Client: A glutamate juts from an otherwise largely hydrophobic strand of my target, a DUF882 domain-containing protein from Bacillota.

The target sequence is: MRQNDIRVSENFMLYEFESPDTHEVIVHQKLIECLQKLRYKYGSTIINSGYRTLEHNKKVGGVADSQHRYGKAVDIHLKSSWTPERLADLAKECGFTGIGLYKTFVHMDIRDTPVRFDNR

My starting minibinder is: DDLEQFLEILAKMLEIVEKAAKEGPSDVALRVRRRGDELEAEVEVRSPGYRFTVRILLRLLERA

Here is the predicted structure of the unmutated complex.
């Protein structure tokens, strides 16, 4: 039996959000809602990173107070038919407030104070 | 069996999260942690005026 094999929305399973080191997961309802809205327009959606334990966040070079540490963020794989800017704009339309542009993915989170940053 | 009970409890906790979402603005989080024969699942609901947490810890017992 796969851990976290539980449906949390029309198109997403709980295990898609887990930290890969421990399989522990934290998700917020608003994160799932925003991501499902994005899925309806983006199509096939791959979560490169969701919840991170403290140890995993350090390992991948995340900032200490990363939204991933609290189950409030996802990094979404950038499909070749999309630009990072287009995906970032869609994320904002879907309710995400923290948006970071990277070369191969877009970081999206539900933080209180909106910010957009570019780490390409 | 024991696995079915784990899944049923998680399904009930998910129903609690969904119900909280329907009844108004709430900050609802689900935490799941499993280590070997133990399952810990927690739903936290935060709304203006109240806050509650449902936590379940289950341990699979060795069968004779």
């Amino acid at each position: 039996m796969r851990q976290n094999d539980i449906r949390v929305s029309e198109n997403f399973m709980l295990y898609e959000f887990e930290s890969p080191d421990t399989h522990e997961v934290i998700v917020h309802q608003k994160l799932i809602e925003c991501l499902q809205k994005l899925r309806y327009k983006y199509g096939s959606t791959i979560i490169n990173s969701g919840y991170r334990t403290l140890e995993h966040n350090k390992k991948v070079g995340g900032v200490a107070d990363s939204q991933h540490r609290y189950g409030k963020a996802v990094d979404i794989h950038l499909k070749s038919s999309w630009t990072p800017e287009r995906l970032a704009d869609l994320a904002k339309e879907c309710g995400f407030t923290g948006i970071g542009l990277y070369k191969t993915f877009v970081h999206m989170d539900i933080r209180d104070t909106p910010v957009r940053f570019d780490n390409r | 069996d024991d696995l079915e009970q784990f899944l049923e409890i998680l399904a009930k906790m998910l129903e609690i999260v969904e119900k909280a979402a329907k009844e108004g603005p709430s900050d609802v989080a689900l935490r799941v942690r499993r280590r070997g024969d133990e399952l810990e699942a927690e739903v936290e609901v935060r709304s203006p005026g109240y806050r509650f947490t449902v936590r379940i810890l289950l341990r699979l017992l060795e069968r004779a």

Consultant: That glutamate is target E24. The binder's first strand pairs with the backbone of target V25, V27 and Q29, while its first helix lies against target M1 and I6. All structures and outcomes here are computed predictions, not measurements. Each variant is compared with the reference, the best design so far.

Client: Binder L14 grazes target I6 and R7. Would L14A change predicted binding?

Consultant: No, hardly at all. Alanine brushes the same residues and target V8, suggesting that leucine contributes little. The starting design remains the reference.

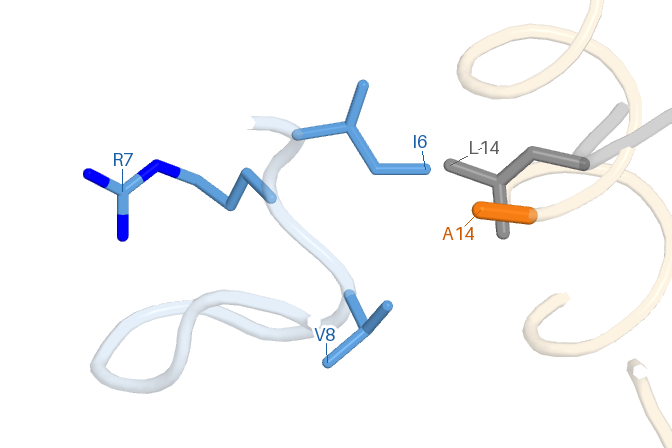
L14A beside target I6, R7 and V8, with the old side chain gray, the new one orange and target residues blue. These views use one predicted model apiece and draw its polar contacts as dashes; the text follows the consensus of the predictions, so the two can differ.

Client: Binder L3 rests against target M1. Is the L3Y variant predicted to bind worse?

Consultant: Yes, worse. The complex has no reliable pose; perhaps the bulky aromatic ring fits poorly beside the methionine.

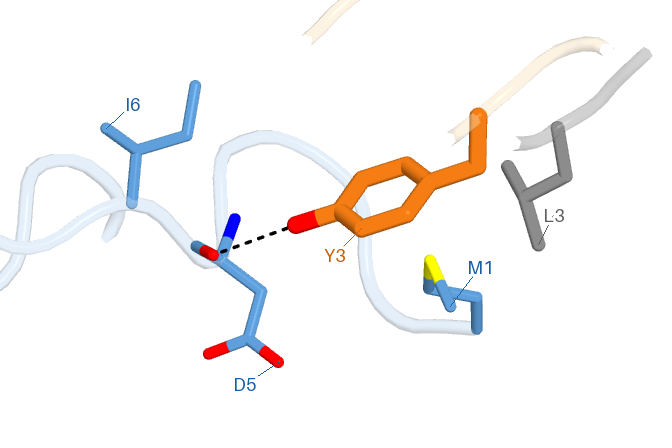
L3Y beside target M1, D5 and I6.

Client: Binder A21 skims target Q29 and E33, D27 hydrogen-bonds to target H28, and L30 contacts target L14 and pairs with target V27. What is the predicted effect of A21D, D27E and L30R on affinity?

Consultant: Strongly negative, with no dependable placement. Burying arginine's charge in a hydrophobic spot could be costly, but no substitution is isolated.

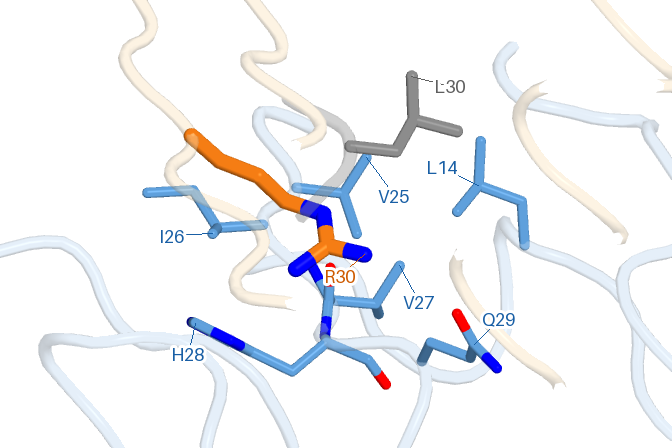
L30R laid onto the earlier pose, near target L14 and V27.

Client: Binder V32 touches target L14 and V25, pairing with the latter's backbone. Would modelled binding suffer with V32A?

Consultant: Yes, it would, and the pose becomes uncertain. Alanine probably covers less hydrophobic surface and favors a strand less than valine does.

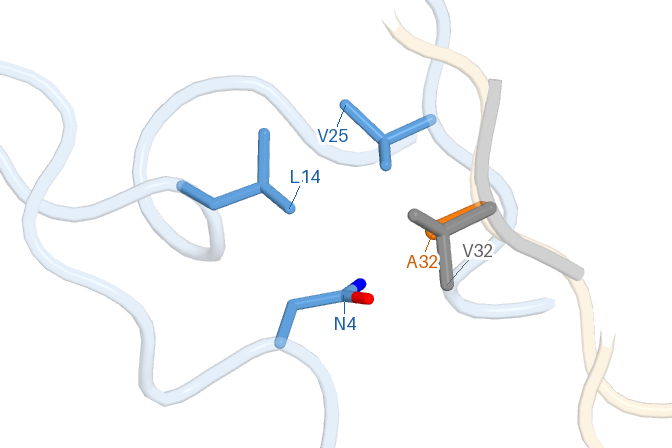
V32A near target N4, L14 and V25.

Client: Binder E18, in the helix, has no lasting target contact. Does E18Q outperform the reference in predicted binding?

Consultant: Yes, and it becomes the reference. Q18 settles against target Q29, where a neutral amide may be easier to accommodate than a charge. Elsewhere, binder E4 and L39 gain contacts while V32 and R34 lose some.

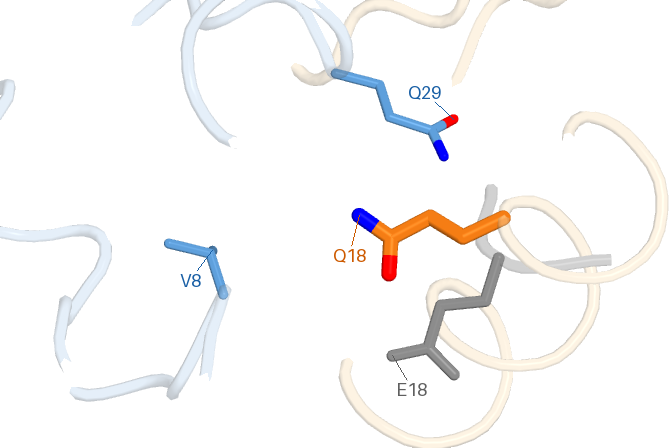
E18Q near target V8 and Q29.

Client: Binder E4 and A11 lie against target M1 and I6 respectively, and D27 bonds to target H28. Would E4D, A11I and D27S alter predicted binding?

Consultant: Yes, it weakens. Each new residue only grazes its partner. The shorter aspartate and serine may lack reach, though the individual effects are unresolved.

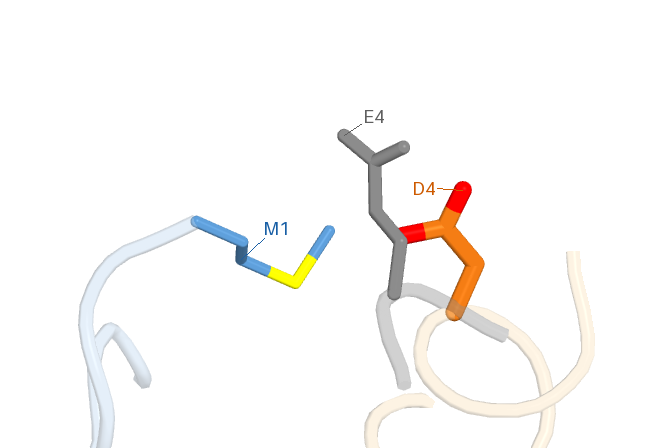
E4D beside target M1.

Client: Is A11G, which removes the binder methyl touching target I6, expected to bind worse?

Consultant: No, it is comparable, and the reference stands. Glycine only brushes target I6, while binder Q18 gains a hydrogen bond to target Q29. The methyl appears dispensable.

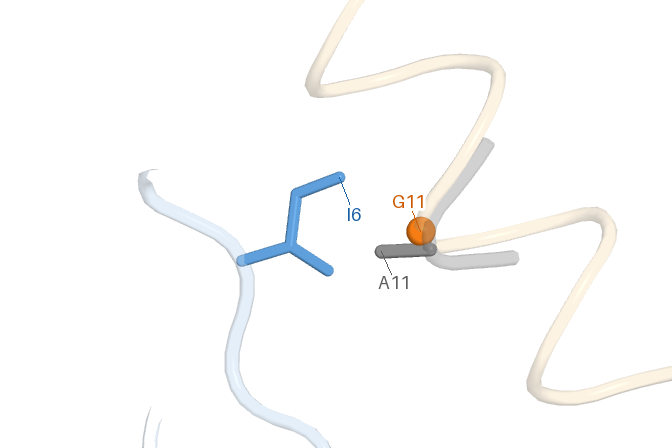
A11G beside target I6.

Client: Binder L3 meets target M1, L30 meets target L14 and V27, and R31 salt-bridges target E24 while lying across target I26. How do L3R, L30D and R31P affect computed affinity?

Consultant: Very negatively, leaving no trustworthy pose. Charges replace hydrophobic side chains and proline enters the paired strand; any of these could contribute.

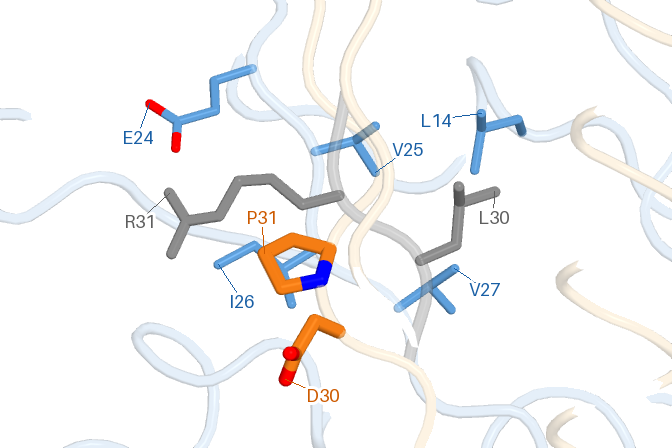
L30D and R31P laid onto the earlier pose, near target L14, E24 and I26.

Client: Binder L10 touches target I6, R31 engages target E24 and I26, and R33 leans on that same glutamate. Would predicted binding suffer with L10A, R31K and R33N?

Consultant: Yes, severely, and the binder cannot be placed reliably. Lysine keeps the charge, so altered geometry or lost packing among the three may be responsible.

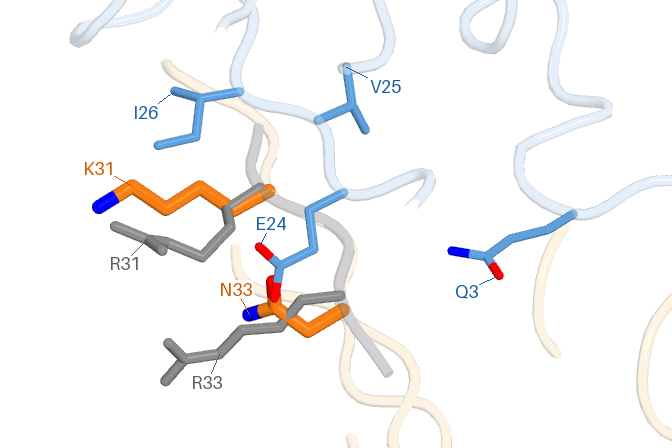
R31K and R33N near target Q3, E24 and I26.

Client: In this reference, binder L14 just brushes target V8. Does L14E come out ahead in predicted binding?

Consultant: No, far behind, with no settled pose. Since alanine is tolerated, the likely trouble is a carboxylate in nonpolar surroundings rather than the loss of leucine.

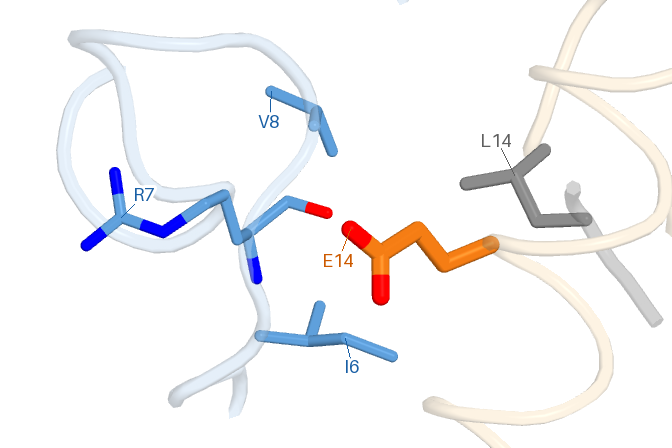
L14E near target I6, R7 and V8.

Client: Would R31P alone, replacing the binder arginine on target E24 and I26, change modelled binding?

Consultant: Yes, it is far weaker, and the arrangement is uncertain. Proline cannot make the salt bridge and lacks a backbone NH, so it probably disrupts the binder's sheet too.

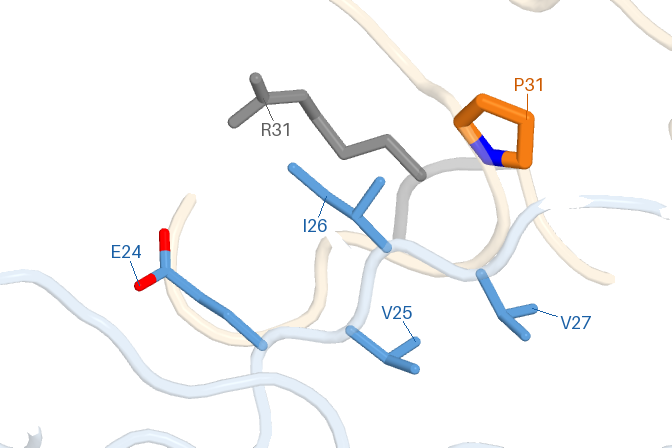
R31P beside target E24, V25, I26 and V27.

Client: Binder L7 sits against target D5. Is L7M worse at binding in the predictions?

Consultant: No, they are comparable, so leucine stays. Methionine meets target Q3 and N4 instead, apparently an even trade for a flexible nonpolar side chain.

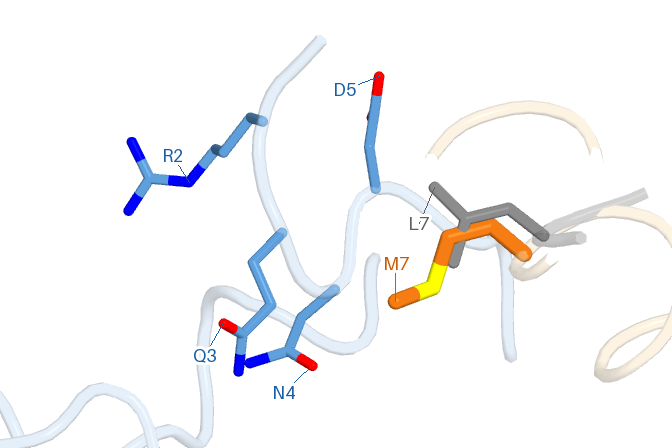
L7M near target Q3, N4 and D5.

Client: Take binder L14 again, with its light touch on target V8. Is the predicted effect of L14W on affinity positive, negative or null?

Consultant: Strongly positive, making this the reference. Tryptophan presses against target V8 and Q29 and hydrogen-bonds to the V8 backbone, while binder L30 gains packing with target V27. The indole likely fills space that leucine and alanine leave empty, and its NH supplies a donor that they and glutamate lack.

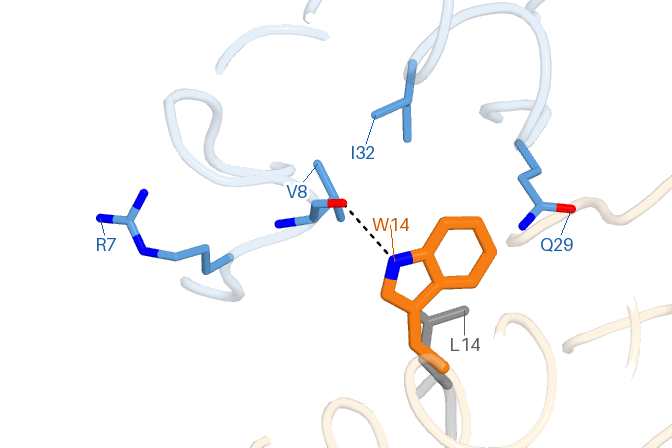
L14W among target R7, V8, Q29 and I32.

Client: Binder L3 contacts target M1, R31 target E24 and I26, and R33 target E24. Would expected binding suffer with L3N, R31H and R33W?

Consultant: Yes, it would. Asparagine makes no lasting contact. Histidine touches both of arginine's partners but offers target E24 a hydrogen bond instead of a salt bridge, and tryptophan also rests on that glutamate. Lost helix packing or lost positive charge could explain it.

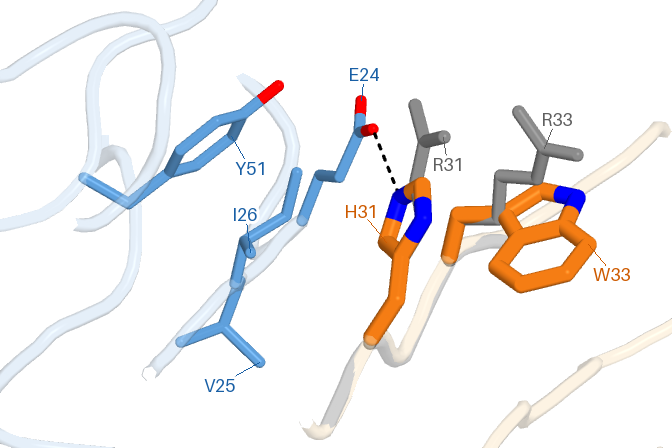
R31H and R33W near target E24, I26 and Y51.

Client: Does R31V, at that same binder position over target E24 and I26, beat the reference in predicted binding?

Consultant: No, it underperforms. Valine keeps the contact with target I26 but loses the salt bridge, although binder R34 gains a backbone hydrogen bond with target E24. Valine suits strands, so the missing charge pair is the likely cost.

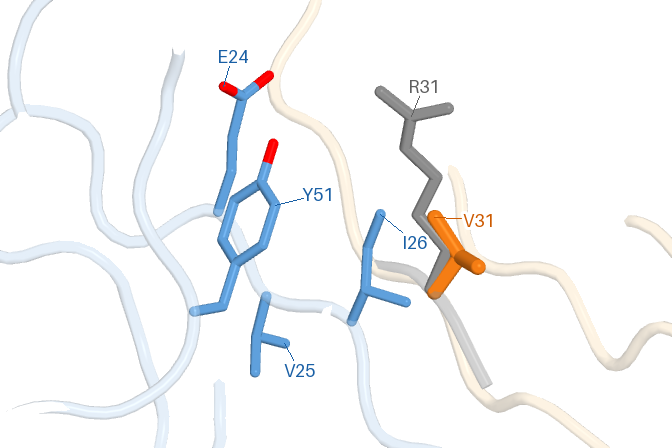
R31V near target E24 and I26.

Client: Binder L7 now lies on target M1 and I6. Binder Q18 and V28 touch target Q29, with V28 also bonding to its backbone. Would L7E, Q18H and V28I change predicted binding?

Consultant: Yes, it is much weaker. Glutamate keeps target I6 and bonds to the target N4 backbone, histidine hydrogen-bonds to target Q29, and isoleucine preserves valine's contacts. However, binder positions 4 and 7 lose target M1, V32 loses target Q3, and R31 loses its salt bridge. New hydrogen bonds apparently fail to repay those losses, though no single substitution can be blamed.

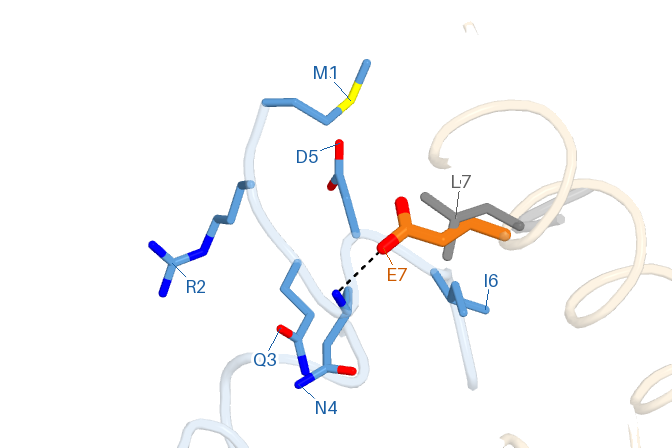
L7E near target M1, N4 and I6.

Client: Binder V28 pairs with and touches target Q29, A29 meets target H28, and terminal A64 has no stable partner. What effect do V28A, A29S and A64Q have on computed affinity?

Consultant: A positive one, and all three enter the reference. Binder A28 keeps only the backbone bond, S29 still meets target H28, and Q64 stays free. Binder L7, W14 and V17 gain packing with target D5, V27 and Q29 respectively, while binder Q18 and L30 lose some. A smaller residue 28 may let the helix settle differently, but the credit belongs to the set.

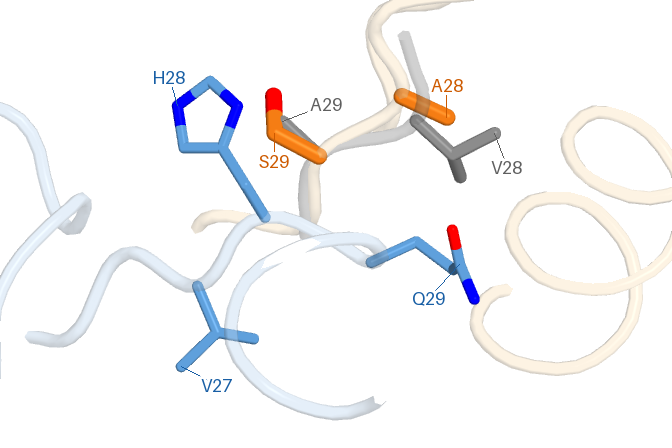
V28A and A29S beside target V27, H28 and Q29.

Client: Binder loop residues G49, E62 and R63 make no persistent target contact. Does a variant with G49D, E62P and R63P outperform the reference in predicted binding?

Consultant: No, they perform alike, and the reference stays. The new residues also sit off the interface, which probably explains why proline is tolerated here.

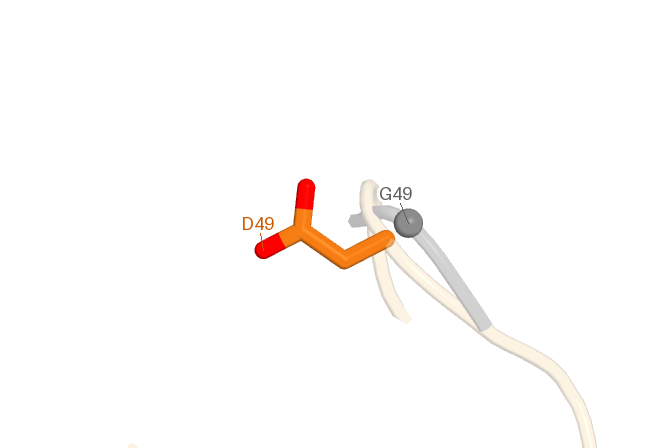
G49D, with no target residue close enough to draw.

Client: Which design is best overall?

Consultant: The one carrying L14W, E18Q, V28A, A29S and A64Q. It is predicted to bind far better than the start, with a confidently modelled interface.

Its sequence is: DDLEQFLEILAKMWEIVQKAAKEGPSDASLRVRRRGDELEAEVEVRSPGYRFTVRILLRLLERQ

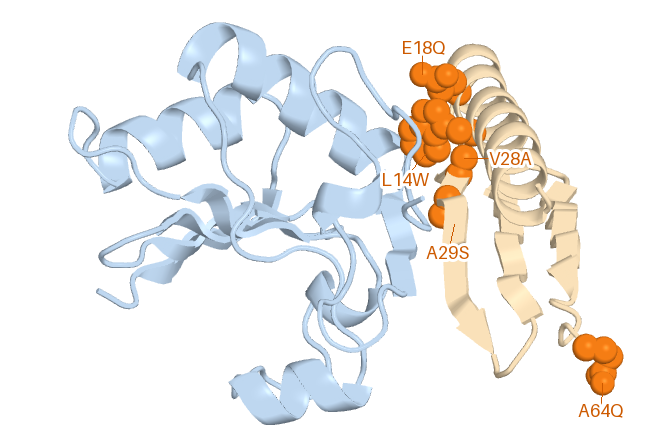
The final complex, with the target pale blue, the binder pale orange and side chains that differ from the start as orange spheres.

Client: What does this target want from a binder?

Consultant: The predictions favor a strand whose positions 28, 30 and 32 pair with target Q29, V27 and V25. It carries arginine at 31 for target E24, valine at 32 and, on evidence from combined substitutions only, leucine at 30 and small residues at 28 and 29.

On the binder's helix, they favor tryptophan at 14 to cover target V8 and bond to its backbone, glutamine over glutamate at 18, and aliphatic side chains at 3, 7 and 10 against target M1 and I6, though 10 is never changed alone. They disfavor proline in the paired strand, losing the salt bridge, shrinking residue 32, tyrosine at 3 and a negative charge at 14.